A nanobody against a Spirosomataceae response regulatory domain-containing protein

Target sequence: MKRVLIIDDEEDICILLQRYLSKNSMDVSYENTLTDGLTAIKRTKPDVVLLDNNLPDGLGINHINSIKTQFPEIKVYMISAYSSLQNEATQNGADRFIPKPFELSTIVNLIK

Starting nanobody, numbered sequentially along the chain: QVQLVESGGGLVQAGGSLRLSCAASGSIFSSLDIGWYRQAPGKQRELVAAILSDGRPLYADSVKGRFTLSRDNAKNTVYLQMNSLKPEDTAVYYCNVLDINEYWGQGTQVTVSS

Backbone model:
């Protein structure tokens, strides 16, 4: 069973993603801030992190490299409405870039 | 397998309102989480709101405060009340089960003119 952490300040979407992914045999948690998300990564070491860029306390893209350096086995998928960030996210070590808007089935297929 | 049929779309001026309906066939409606999705031209389909089987509504930030979901289990129907519509809300709207479900209806067109 894959363990997934969502880091996104849009809580209702986190709940919906959590519900959808859990119905697809995933163990899902979420945090609404970058600080809480980074703490959860260190504590629980999930298999996959779904990382939104625009968070109330910082930009997710600025933390991809440190996550991957410290936890190279964790997959980091960046989510953003700004497709122009794709090259930078990849250079920082993101395993995938997911543009907004996205279909929920796309997320399931990427994590499987 | 549940079949869902969308209705209630139309053309409205910005600031206007529409009420969409999602009617289900089948006996398990009350146990389903139902999502509303929209697809604008040239974009991927996105989830905009969902109503859980216990009746709790959840909304994307882009529609929160403007859209209201409700469900009527006696009629096997979910309603999406859309208020304060903007041109950015123009899309084909679909309802579907919040699950891996590859079956999609024809949707209902919503067009918001400026």
């Amino acid at each position: 069973m894959k363990r997934v952490l969502i880091i996104d300040d849009e809580e209702d979407i986190c709940i919906l993603l959590q519900r959808y992914l859990s119905k697809n045999s995933m163990d899902v948690s979420y945090e609404n801030t970058l600080t809480d998300g980074l703490t959860a990564i260190k504590r629980t070491k999930p298999d996959v992190v779904l990382l939104d860029n625009n968070l109330p306390d910082g930009l997710g893209i600025n933390h991809i490299n440190s996550i991957k350096t410290q936890f190279p086995e964790i997959k980091v998928y960046m989510i953003s409405a700004y497709s122009s960030l794709q090259n930078e996210a990849t250079q920082n070590g993101a395993d995938r870039f997911i543009p907004k808007p996205f279909e929920l089935s796309t997320i399931v297929n990427l994590i499987k | 397998q549940v079949q869902l049929v969308e209705s209630g779309g139309g053309l409205v001026q910005a600031g206007g309102s529409l009420r969409l309906s999602c009617a289900a066939s089948g006996s398990i409606f009350s146990s389903l989480d139902i999502g509303w999705y929209r697809q604008a031209p040239g974009k991927q389909r996105e989830l905009v709101a969902a109503i859980l089987s216990d009746g709790r509504p959840l909304y994307a930030d882009s529609v929160k405060g403007r859209f209201t979901l409700s469900r009527d289990n006696a009629k096997n129907t979910v309603y999406l009340q859309m208020n304060s519509l903007k041109p950015e809300d123009t899309a084909v709207y679909y309802c579907n089960v919040l699950d891996i479900n590859e079956y999609w209806g024809q949707g209902t067109q919503v067009t918001v003119s400026s």

All structures and binding outcomes here were computational predictions, with no experiment behind them.

1. The predicted effect of L58I on binding was strongly negative. In the starting design, CDR2 residue Leu58 lay against Asp12, Ile15 and Leu16 on a target helix; with isoleucine, the complex could not be modelled reliably. Isoleucine is just as hydrophobic but branches closer to the backbone, so shape probably mattered here.

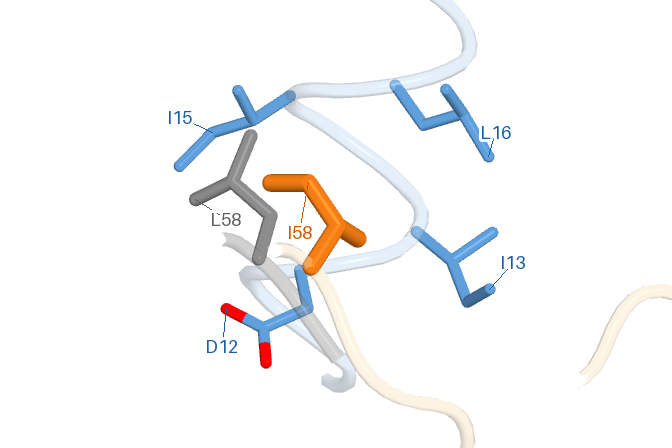
L58I near target Asp12, Ile13, Ile15 and Leu16, with the old side chain gray, the new one orange and the target's residues blue. The close-ups each come from a single predicted structure, whose polar contacts are dashed; some don't hold up in repeat predictions, and the text doesn't count them.

2. The D54E form of the binder was predicted to grip the target more tightly. Asp54 in CDR2 had made no lasting contact, whereas Glu54 formed a salt bridge with the target's Arg19. The extra methylene presumably brought the same negative charge within reach. This candidate became the current lead.

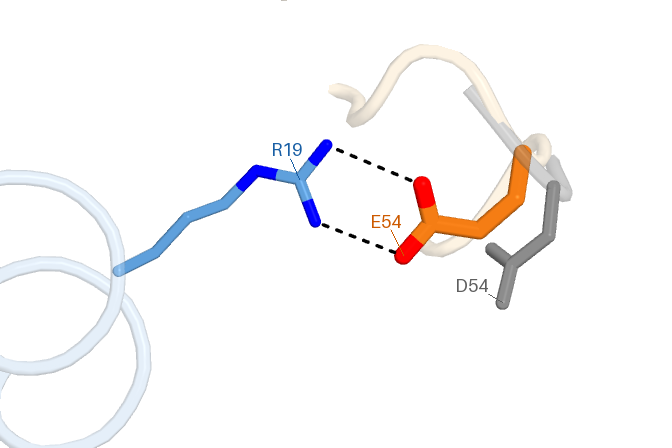
D54E beside target Arg19.

3. On a first look, Y59N seemed to hurt modelled binding, and it was dropped. Tyr59 in CDR2 made a backbone hydrogen bond to the target's Asp12, and Asn59 kept it, so the contacts did not explain the loss. The aromatic ring may have helped support this stretch of the nanobody.

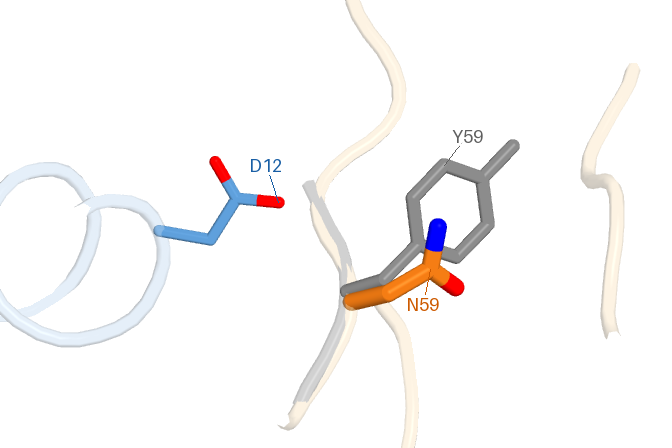
Y59N beside target Asp12.

4. Carrying L52F, the binder was predicted to bind the target much less readily. Leu52 in CDR2 rested on the target's Arg19, and phenylalanine reached Ile15 and Leu16 as well. However, the binder's Ala50 came off Leu16, and its framework Asp61 lost a backbone hydrogen bond to the target's Glu10. The larger ring apparently gained its contacts at the expense of the surrounding fit, and leucine stayed.

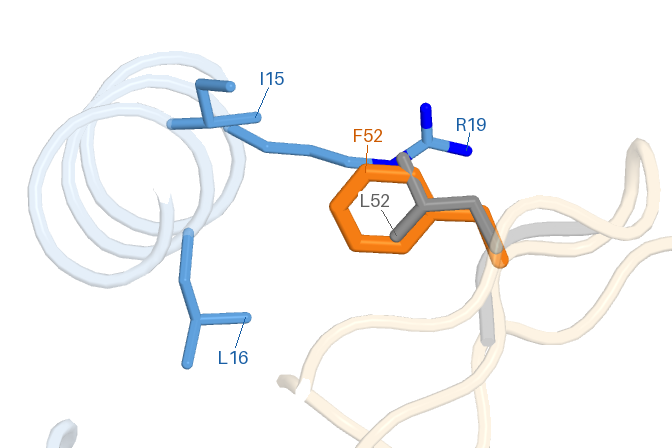
L52F with target Ile15, Leu16 and Arg19.

5. Relative to the current lead, the L58Y variant reduced predicted binding. Tyrosine still touched the target's Asp12 and Leu16 but traded Ile15 for Ile13. New salt bridges joined binder Arg56 to target Asp12 and binder Lys64 to target Glu10. Meanwhile, the binder's Glu46 and Ala50 left the target's Pro101 and Leu16, respectively, and its Ser53 lost a hydrogen bond to Arg19. The ring seemed to shift the interface in a way the added charge pairs could not repay, and it was not kept.

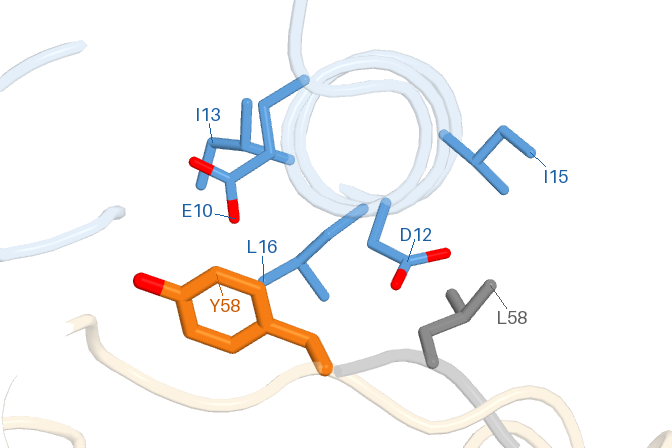
L58Y with target Glu10, Asp12, Ile13, Ile15 and Leu16.

6. With L58P applied, binding was expected to be greatly reduced. The contacts of Leu58 with the target's Asp12, Ile15 and Leu16 gave way to a complex with no dependable arrangement. Proline lacks leucine's reach and constrains the backbone, either of which could have spoiled the fit.

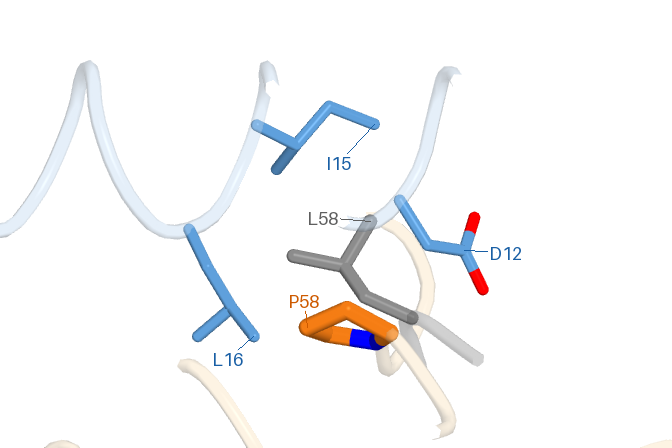
L58P near target Asp12, Ile15 and Leu16.

7. The computed effect of D33N on binding was severely negative. Asp33 in CDR1 sat against the target's Arg19 and formed salt bridges with both Arg19 and Lys23, whereas the asparagine candidate could not be placed with confidence. Since asparagine is nearly the same size but neutral, the lost charge was the likely cause.

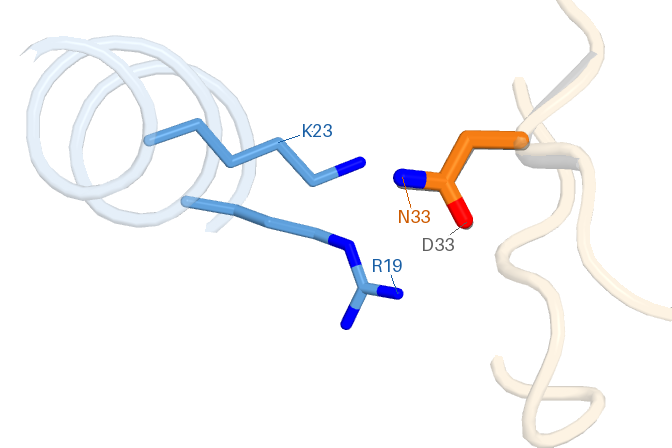
D33N laid onto the earlier design's pose, with target Arg19 and Lys23.

8. The Y59E form was predicted to hold the target far less tightly. Where Tyr59 had made its backbone hydrogen bond to the target's Asp12, glutamate left the docking uncertain altogether. Like asparagine, it removed the ring, and it also put negative charge near an acidic part of the target, which may explain why it fared so badly.

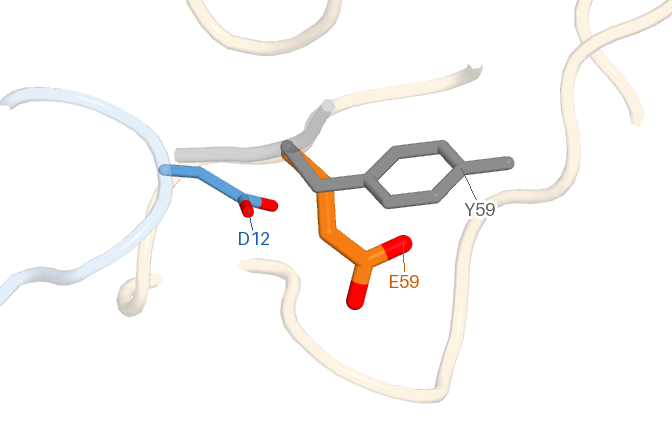
Y59E near target Asp12.

9. At a glance, L98I appeared to help predicted binding. In the current lead, CDR3 residue Leu98 lay against the target's Leu16, and isoleucine did the same, while the binder's Asn101 lost a hydrogen bond to the target's Ser105. These contacts did not account for the gain, though the branching of isoleucine may have suited the local backbone or packing. The candidate took over as the current lead.

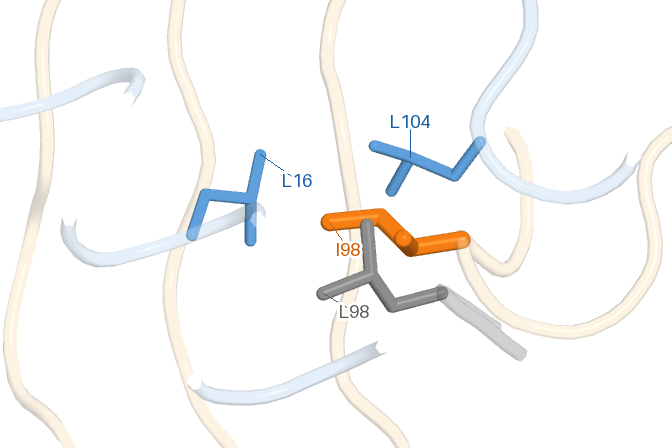
L98I with target Leu16 and Leu104.

10. Given I34M, E54D and R56K together, the binder was predicted to bind about as before, and none was carried forward. Position 34 in CDR1 had no persistent target contact with either side chain. Returning to Asp54 removed the salt bridge to the target's Arg19, and in CDR2 Lys56 only grazed the target's Ile15, on which Arg56 had rested. Either the bridge mattered less in this background or another replacement offset its loss.

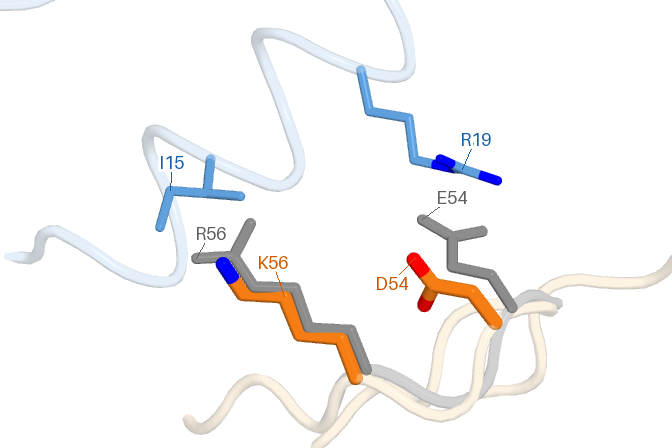
R56K and E54D with target Ile15 and Arg19.

11. Compared with the current lead, the R56S variant weakened modelled binding. Arg56 had lain against the target's Ile15, and serine made no lasting contact. It was probably too short, and it also gave up a positive charge near the target's acidic residues. Arginine was retained.

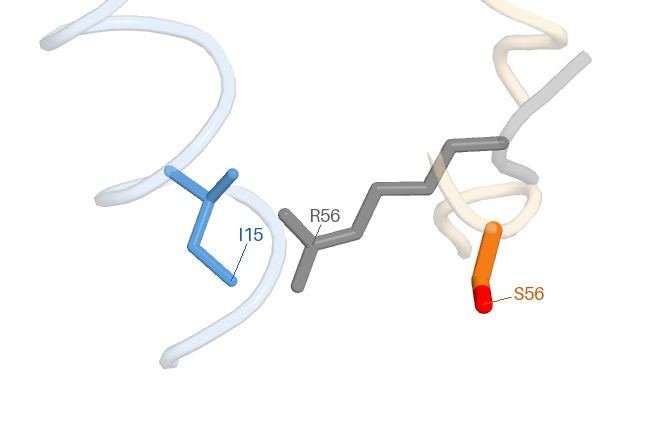
R56S near target Ile15.

12. With D33E, L58Y and D99Y applied, predicted binding was sharply reduced. No trustworthy complex emerged to compare with the current lead, in which Asp33 paired with the target's Arg19 and Lys23, Leu58 covered Asp12, Ile15 and Leu16, and CDR3 residue Asp99 leaned on Tyr20. L58Y had already been unfavorable alone, but the shares of the longer acid at 33 and the ring at 99 could not be separated.

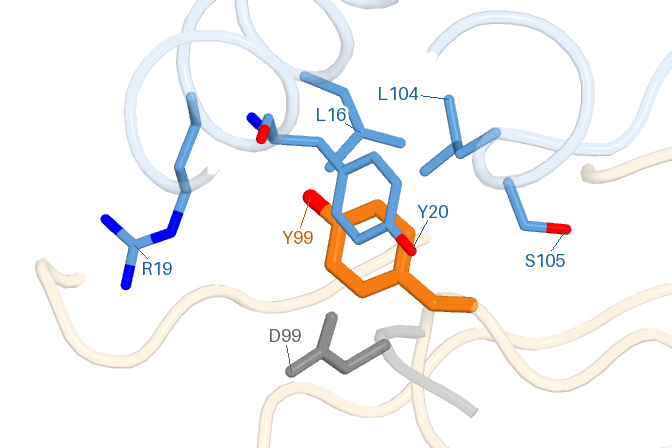
D99Y laid onto the earlier design's pose, with target Leu16, Arg19, Tyr20, Leu104 and Ser105.

13. The modelled effect of R56W on binding was negative. Despite its large hydrophobic surface, tryptophan did not keep the contact that Arg56 made with the target's Ile15. Together with the serine result, this suggested that flexible reach or positive charge counted for more than bulk, and Arg56 stayed.

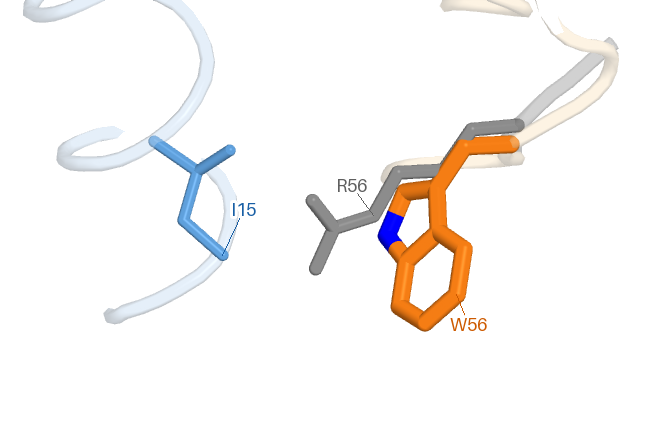
R56W near target Ile15.

14. The form with I28N, I100R and N101S was predicted to grip the target more tightly. Position 28 in CDR1 and position 100 in CDR3 made no consistent target contact before or after. Ser101, also in CDR3, just brushed the target's Glu103, whereas Asn101 had by then no stable partner. Swapping hydrophobic side chains for polar ones or adding positive charge might have helped, but the contacts offered little explanation and no single replacement could be credited. All three passed into the current lead.

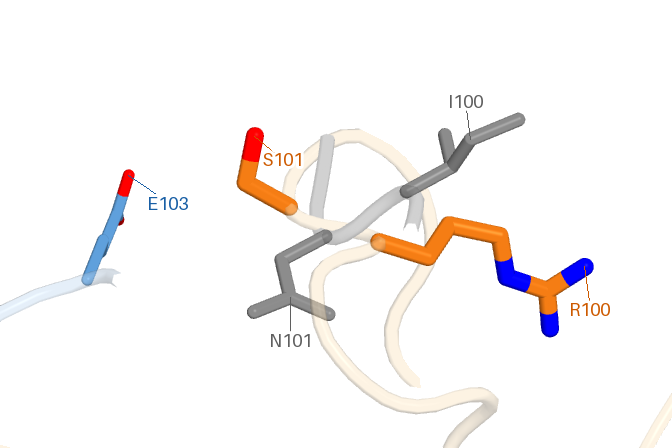
N101S and I100R near target Glu103.

15. Taken alone, R56K looked neutral for predicted binding, and the current lead stood. Lysine barely reached the target's Ile15, where arginine had packed, yet fared about as well. Since serine and tryptophan had both done worse, a long, positively charged side chain seemed more important than close packing.

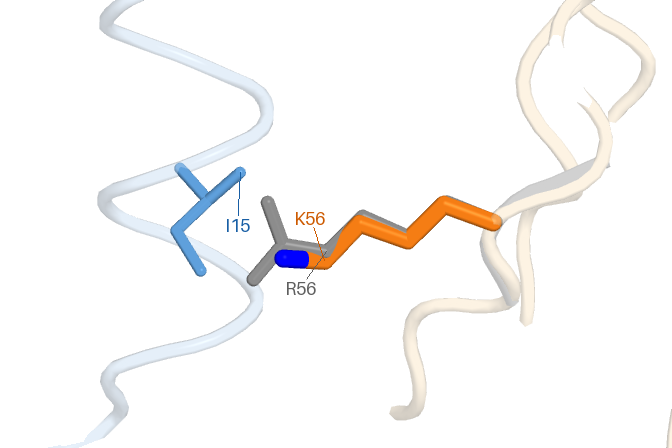
R56K beside target Ile15.

16. Carrying Y59N, now on the updated current lead, the binder was predicted to bind less readily. The backbone hydrogen bond to the target's Asp12 again survived. The repeated loss suggested that the tyrosine side chain contributed something beyond that bond, and it was kept.

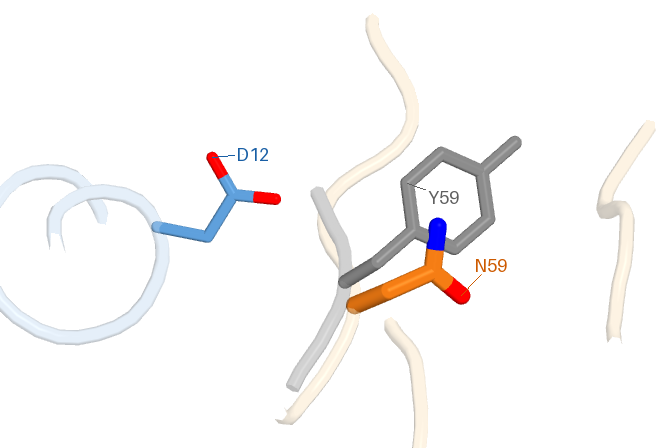
Y59N next to target Asp12.

17. Relative to the current lead, the S31T variant did essentially nothing to predicted binding. Neither serine nor threonine at this CDR1 position made lasting contact with the target, so the added methyl group presumably had little to act on. It was not adopted.

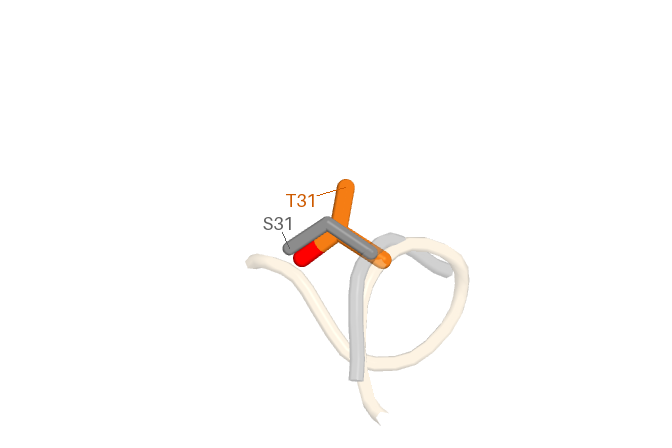
S31T, with no target residue close enough to be drawn.

The best design was candidate 14, carrying I28N, D54E, L98I, I100R and N101S. Its interface was modelled with confidence, and its predicted binding was far better than that of the start.

Final nanobody: QVQLVESGGGLVQAGGSLRLSCAASGSNFSSLDIGWYRQAPGKQRELVAAILSEGRPLYADSVKGRFTLSRDNAKNTVYLQMNSLKPEDTAVYYCNVIDRSEYWGQGTQVTVSS

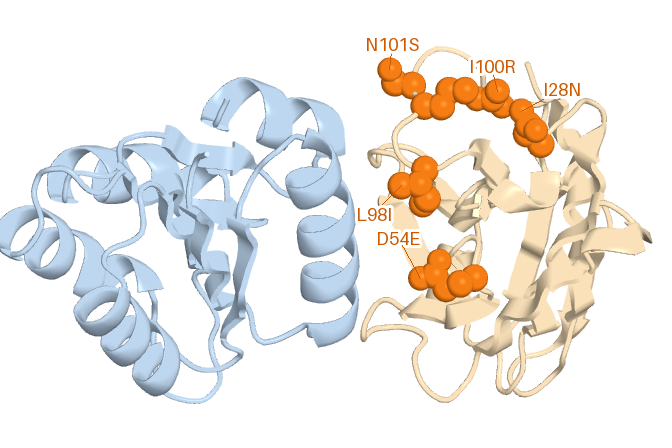
The whole final complex, with the target pale blue, the binder pale orange and the side chains that differ from the start as orange spheres.

The predictions favored acidic side chains facing the target's Arg19 and Lys23. Binder Asp33 appeared essential, while Glu54 helped when introduced but was less clearly needed later; Ser53 added a hydrogen bond to Arg19. Along the target's Ile15, Leu16 and Arg19, they favored closely fitting aliphatic residues: leucine at binder positions 52 and 58 and isoleucine at 98, alongside Ala50. Near the target's Asp12 and Ile15, they preferred tyrosine at 59 and arginine or lysine at 56.

Other contacts were present but never varied alone. Binder Lys64 paired with target Asp12, Gln44 and Glu46 rested on Pro101, and Asp99 met Tyr20 and the backbone of Ser105. Binder Asp61 made its backbone hydrogen bond to Glu10 despite lying close to the like charges of Asp9 and Glu10.

The predictions argued against neutralizing binder position 33, placing the aromatic rings tried at 52, 56 or 58, using isoleucine or proline at 58, shortening 56 to serine, and exchanging Tyr59 for asparagine or, especially, glutamate.